# Replacements in a minibinder against a DinB superfamily protein

The target is a DinB superfamily protein from Cytophagales.

Target sequence: MQNELPNLALLLQRSFKKNAWHGPSVRESLENLTPELAQKRIPGTHSIIELVAHMTSWRMFVVKRLQGDADFKVSDEANFPAATDWVATLNALEESHTQLMEALKSFPEHKLHETVPNASAPYSFYILLHGIVHHDLYHTGQIMLIRRAEL

Starting binder: MALTREEFERGLRFVIQAMEELGEDPEILEFMKEMGDMEDPERATRELAAELREVAEEIFRRLAN

This is the structural model for those sequences.
């Protein structure tokens, strides 16, 4: 990785540009979806609603770790929850963003490079935050591929 | 209700770039291992980036005129 700090700043900006509006953000990928379109999938893959619920689960993992909850887990069932209510799923994603921003404001900066407790590997909170940005972008790409059929 | 073609093209290029950067960062790959239960996150990311690139090239060919 070439310039770690500028790369993090860029990724954070892209994650948070949900609305300056036409940024290629999670929110941009979900604009104007109907409940019917949210059920669309590429055969053999997850639907848009399932991907959004999955993203929310992992964003809540980050929130809980930032808040000091060392024991919170994304269970196998919560990894890709059975999601059928598009409005509720969108609201949960939006709430996860609100909670993530609040958790960041309250997070003690001196812990940024400490290891996240009870993680599968010894990564820091710095990597956790960087990783959730990449995770969101990964699934944003999948959502955009599903939506290509609208073109 | 549909994304404009310009928005789609720009967004897809951005995501492809981010996926290529992800494949170069071993610490981020370790985080992604937990999220996706991946035995080999570098290979999984590389294969996804390749798949996204193939789809993007087909879409761009059809859209580019």
């Amino acid at each position: 990785m070439q310039n770690e700090l500028p790369n993090l700043a860029l990724l954070l900006q892209r994650s948070f540009k949900k609305n300056a509006w036409h940024g290629p953000s999670v929110r941009e990928s979900l604009e104007n979806l109907t409940p019917e379109l949210a059920q669309k999938r590429i055969p053999g893959t997850h639907s848009i609603i399932e991907l959004v619920a999955h993203m929310t689960s992992w964003r809540m993992f980050v929130v809980k770790r930032l808040q000091g909850d060392a024991d919170f887990k994304v269970s196998d069932e919560a990894n890709f929850p059975a999601a059928t209510d598009w409005v509720a799923t969108l609201n949960a994603l939006e709430e996860s963003h609100t909670q993530l921003m609040e958790a960041l404001k309250s997070f003690p900066e001196h812990k940024l490079h400490e290891t996240v407790p009870n993680a599968s590997a010894p990564y820091s909170f710095y990597i956790l935050l960087h990783g959730i940005v990449h995770h969101d972008l990964y699934h944003t790409g999948q959502i955009m591929l599903i939506r290509r059929a609208e073109l | 209700m549909a994304l404009t073609r310009e928005e789609f093209e720009r967004g897809l290029r951005f995501v492809i770039q981010a996926m290529e950067e992800l494949g170069e960062d071993p610490e981020i790959l370790e985080f992604m291992k937990e999220m996706g239960d991946m035995e080999d996150p570098e290979r999984a990311t590389r294969e996804l980036a390749a798949e996204l690139r193939e789809v993007a090239e087909e879409i761009f060919r059809r859209l580019a005129n």

All structures and outcomes here come from computation, not from laboratory measurement.

## F14Y+E34K

The starting binder is the first reference. Its Phe14, in helix 1, rests on target Pro24 and Leu137, while its Glu34, in helix 2, touches target Trp58 and Ser120 and hydrogen-bonds to Tyr123. With tyrosine at 14 and lysine at 34, the design is predicted to bind far worse. No reliable complex emerges. Burying a hydroxyl or losing a hydrogen-bond acceptor could each be responsible.

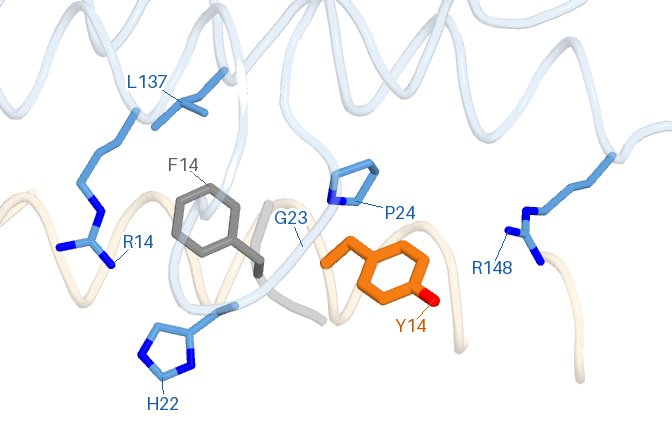
F14Y, with the old side chain gray, the new one orange and target residues, including Pro24 and Leu137, blue. Dashes in these pictures mark polar contacts in a single prediction; some don't hold up in repeat predictions, and the text doesn't count them.

## A2R+L48F

Arginine replaces binder Ala2, a loop residue that grazes target Arg147 and Glu150, and phenylalanine replaces Leu48, which meets target Tyr138 from helix 3. The calculation disfavors the pair and leaves the binder's placement uncertain. The ring may fit poorly, or the arginine may repel target Arg147.

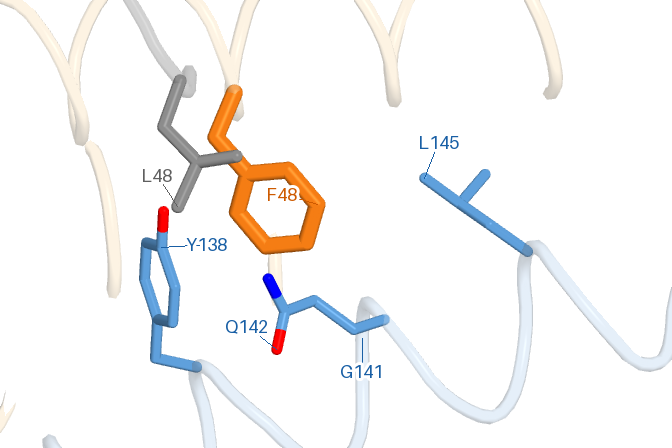
L48F beside target Tyr138, Gly141, Gln142 and Leu145.

## A2I+M35E

Binder Ala2 now becomes isoleucine, and Met35, which lies against target Trp58 and His135 from helix 2, becomes glutamate. A weaker binder is expected. The new contacts are uncertain, but a carboxylate is plausibly a poor substitute for a flexible, nonpolar chain against aromatic rings. Ile2 may also contribute.

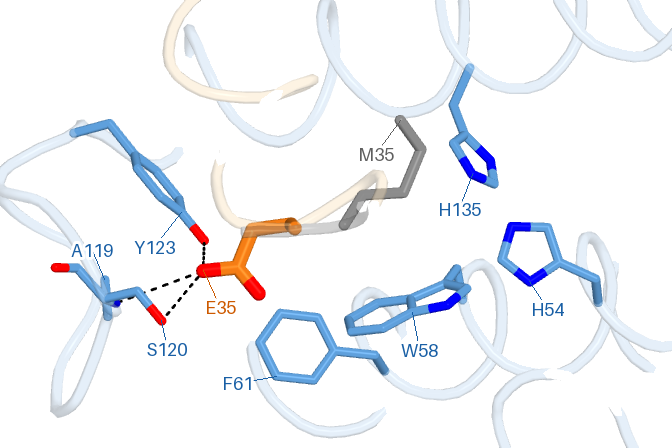
M35E among target residues including Trp58 and His135.

## F31R+M35E

M35E is paired here with arginine in place of binder Phe31, whose ring reaches from helix 2 to target Tyr123, Leu128, Gly131 and Ile132. This design is strongly disfavored by the calculation, and no dependable binding arrangement is found. Two charges on a largely nonpolar surface probably give up contact with water for little return.

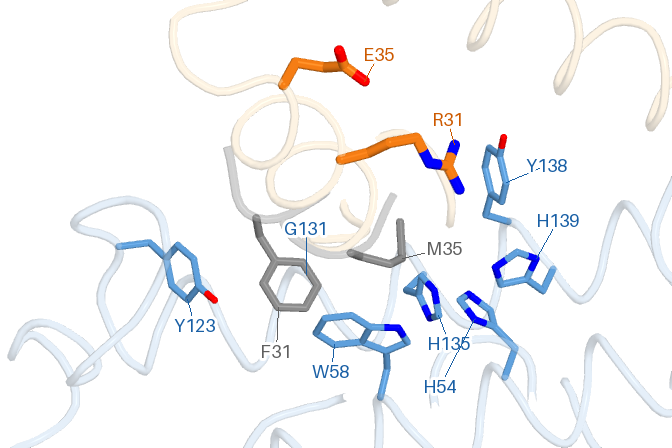
F31R+M35E laid onto the earlier design's pose, near target Trp58, Tyr123, Gly131 and His135.

## R62E

Binder Arg62, late in helix 3, has no lasting contact with the target. With glutamate there, the design is predicted to bind far better and becomes the reference. Glu62 makes no consistent contact in this model either, but binder Glu58, one turn away, gains a salt bridge to target Arg148. Reversing the charge likely makes this end of the helix more welcoming to that arginine.

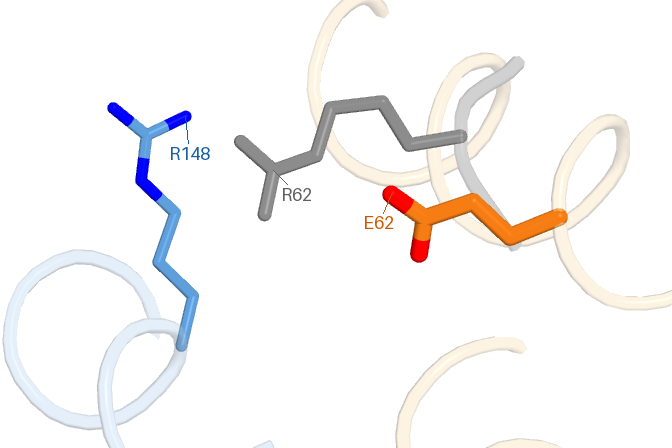
R62E with target Arg148.

## G23A+L63R

Alanine replaces binder Gly23 in helix 1, and arginine replaces Leu63 in helix 3. Neither old residue consistently touches the target. The calculation favors this design, so both replacements join R62E in the reference. The new side chains also stay off the target, while binder Met1 gains contact with target Glu150 and binder Phe14 regains target Pro24. Alanine may steady its helix and arginine may suit an exposed site, but their effects cannot be separated.

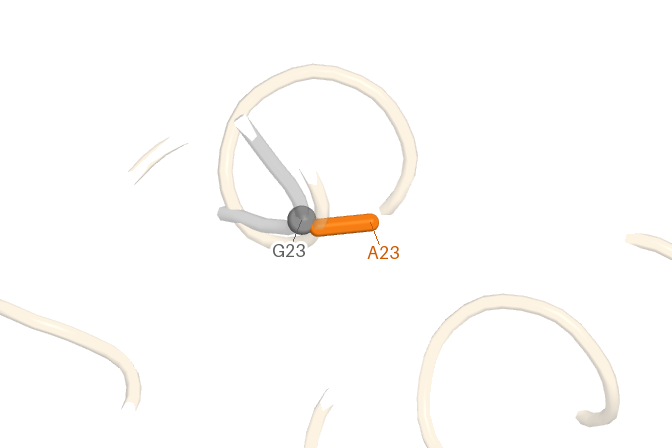
G23A, with no target residue near enough to draw.

## L52I

Binder Leu52, in helix 3, sits against target Gly141 and Leu145 and is replaced by its isomer, isoleucine. The result is expected to be a much weaker binder. Ile52 keeps both partners, but contacts shift elsewhere: binder Met1 trades target Glu150 for a backbone hydrogen bond to Asn32, and binder Arg5 loses its hydrogen bond to the backbone of target Leu151. Branching nearer the backbone may alter how the helix seats.

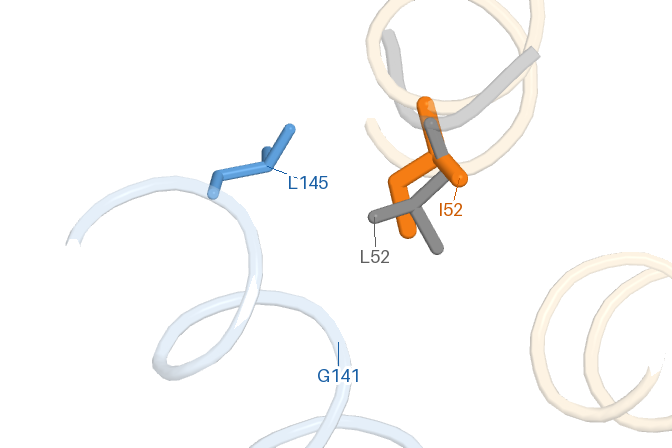
L52I facing target Gly141 and Leu145.

## L48T+V55Y

In the reference, Leu48 touches target Tyr138, Gln142 and Leu145, and Val55, further along helix 3, touches target Arg148. Threonine at 48 with tyrosine at 55 is heavily disfavored by the calculation. Thr48 reaches only target Tyr138, Tyr55 stays on target Arg148, and binder Met1 and Arg5 lose contacts. Poorer packing by the short, polar threonine is a plausible cause, though tyrosine's bulk may matter too.

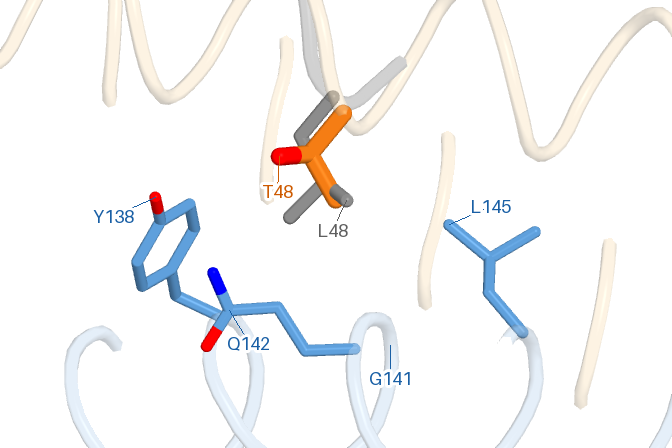
L48T with target Tyr138, Gly141, Gln142 and Leu145.

## F31K

Lysine replaces binder Phe31, the ring that contacts target Tyr123, Leu128, Gly131 and Ile132. Predicted binding is far worse. Lys31 touches target Tyr123 and Ile127 but leaves the other three partners, and new contacts from binder Met32 and Met35 to target histidines do not compensate. A slender, charged chain apparently cannot fill this hydrophobic patch.

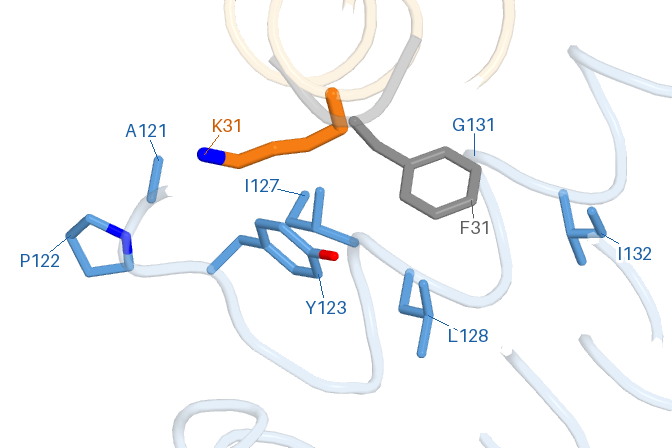
F31K amid target Tyr123, Ile127, Leu128, Gly131 and Ile132.

## R5G+L52H

Binder Arg5, in helix 1, lies near the like charge of target Arg148 and both touches and hydrogen-bonds to Leu151. It becomes glycine, while binder Leu52, on target Gly141 and Leu145, becomes histidine. The calculation strongly disfavors the combination and yields no trustworthy complex. Glycine may loosen the helix, and histidine may be too polar or the wrong shape.

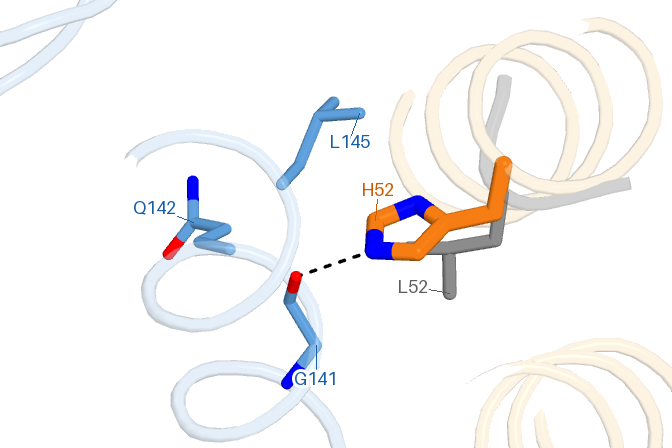
L52H near target Gly141, Gln142 and Leu145.

## I59L

Binder Ile59, in helix 3, leans on target Arg148 and Leu151 and is replaced by leucine. The design is predicted to bind about as well, and the reference keeps isoleucine. Leu59 holds the same partners; binder Glu34 adds packing against target Tyr123, while binder Arg5 loses its hydrogen bond. This site seems to accept either branching pattern.

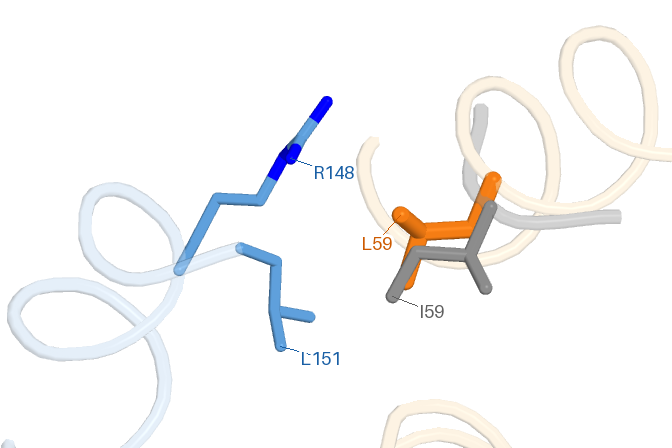
I59L against target Arg148 and Leu151.

## A44Y

Tyrosine replaces binder Ala44, which only brushes target Tyr138 from helix 3. A far weaker binder is expected. Tyr44 makes the same marginal contact, and binder Met1 loses target Glu150. These small changes do not explain so large an effect.

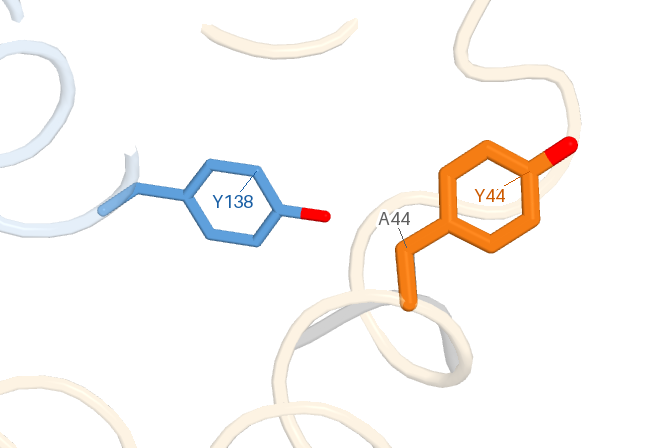
A44Y beside target Tyr138.

## L12K+L48E

Binder Leu12, on target Met144 from helix 1, becomes lysine, and binder Leu48, on target Tyr138, Gln142 and Leu145, becomes glutamate. The design is predicted to bind much worse and cannot be placed with confidence. Both replacements put charge where leucine met the same target helix, so either could disrupt the packing.

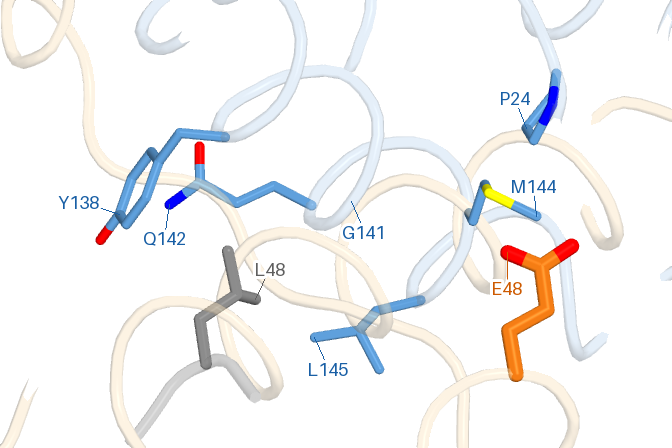
L48E laid onto the earlier design's pose, near target Tyr138, Gln142, Met144 and Leu145.

## L12D

Binder Leu12, the partner of target Met144, changes alone to aspartate. The calculation sharply disfavors it, again without a reliable complex. Aspartate is short, charged and a poor helix former, so it probably sacrifices the nonpolar contact and may unsettle the binder's fold.

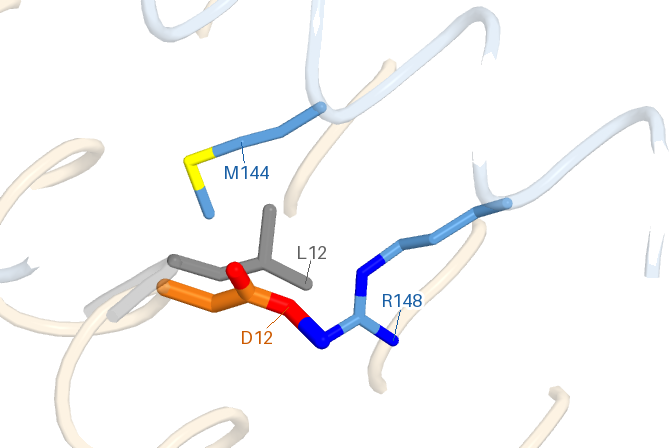
L12D with target Met144 and Arg148.

## M1S

Serine replaces binder Met1, which lies along target Arg147, Glu150 and Leu151. Predicted binding is essentially unchanged, and the reference stays. Ser1 gives up those contacts and makes a backbone hydrogen bond to target Asn32, suggesting that the terminal loop can settle in more than one way.

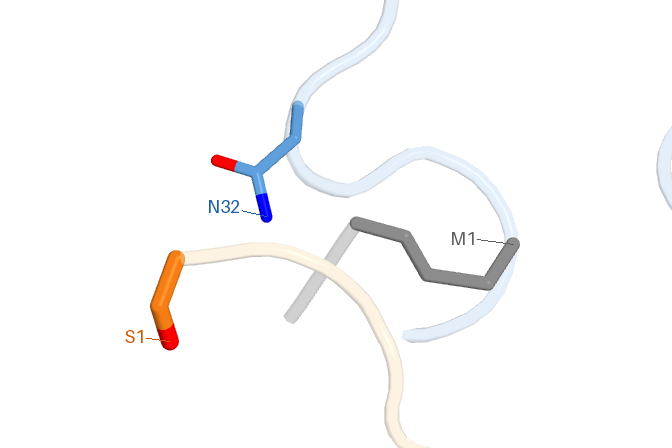
M1S near target Asn32, with the old binder laid onto the new pose.

## L52Y

Binder Leu52, over target Gly141 and Leu145, becomes tyrosine. This design is expected to be a far weaker binder, and its position on the target is unresolved. Glycine lets a partner helix approach closely, which may leave too little room for a ring. Together with the isoleucine result, this suggests that the site selects for leucine's shape.

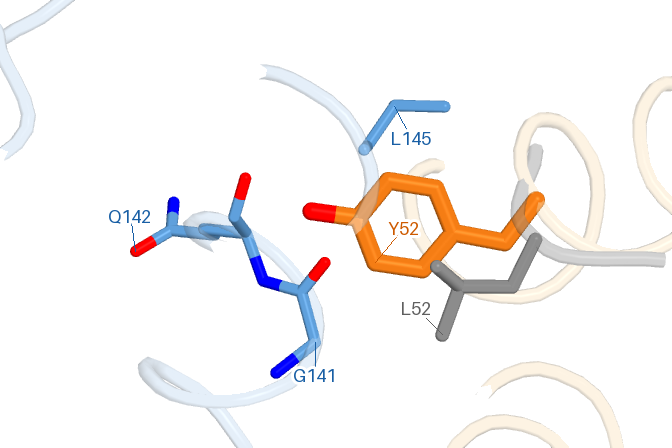
L52Y facing target Gly141, Gln142 and Leu145.

## G23A+R62E+L63R

The best design overall carries these three replacements and is predicted to bind far better than the start. In its confidently modelled interface, binder Glu58 and Glu62 both form salt bridges with target Arg148.

Final binder: MALTREEFERGLRFVIQAMEELAEDPEILEFMKEMGDMEDPERATRELAAELREVAEEIFRERAN

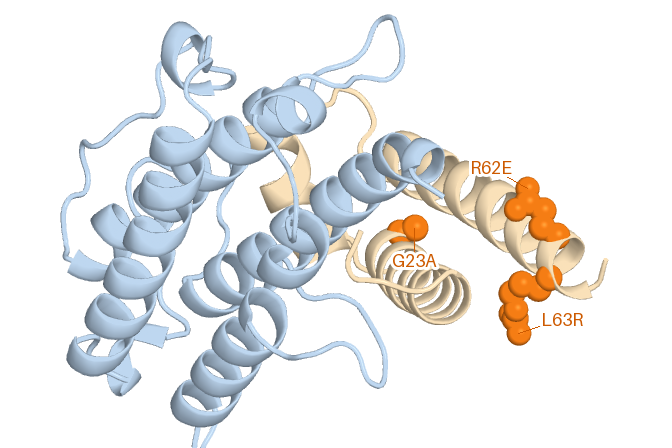
The whole final complex, with the target pale blue, the binder pale orange and side chains that differ from the start as orange spheres.

The predictions favor a nonpolar binding face with acidic residues near target Arg148. Single replacements support keeping the binder's aromatic Phe31 on target Tyr123, Leu128, Gly131 and Ile132, its Leu12 on target Met144, and its Leu52 on target Gly141 and Leu145. Paired replacements give less direct support for the binder's nonpolar Phe14, Met35 and Leu48 and its hydrogen-bonding Glu34.

Binder position 1 tolerates serine and position 59 leucine, while Ala23 and Arg63 are favored together away from the interface. The calculation disfavors charge on the nonpolar face, tyrosine in place of the small Ala44, and even a modest change of shape at Leu52.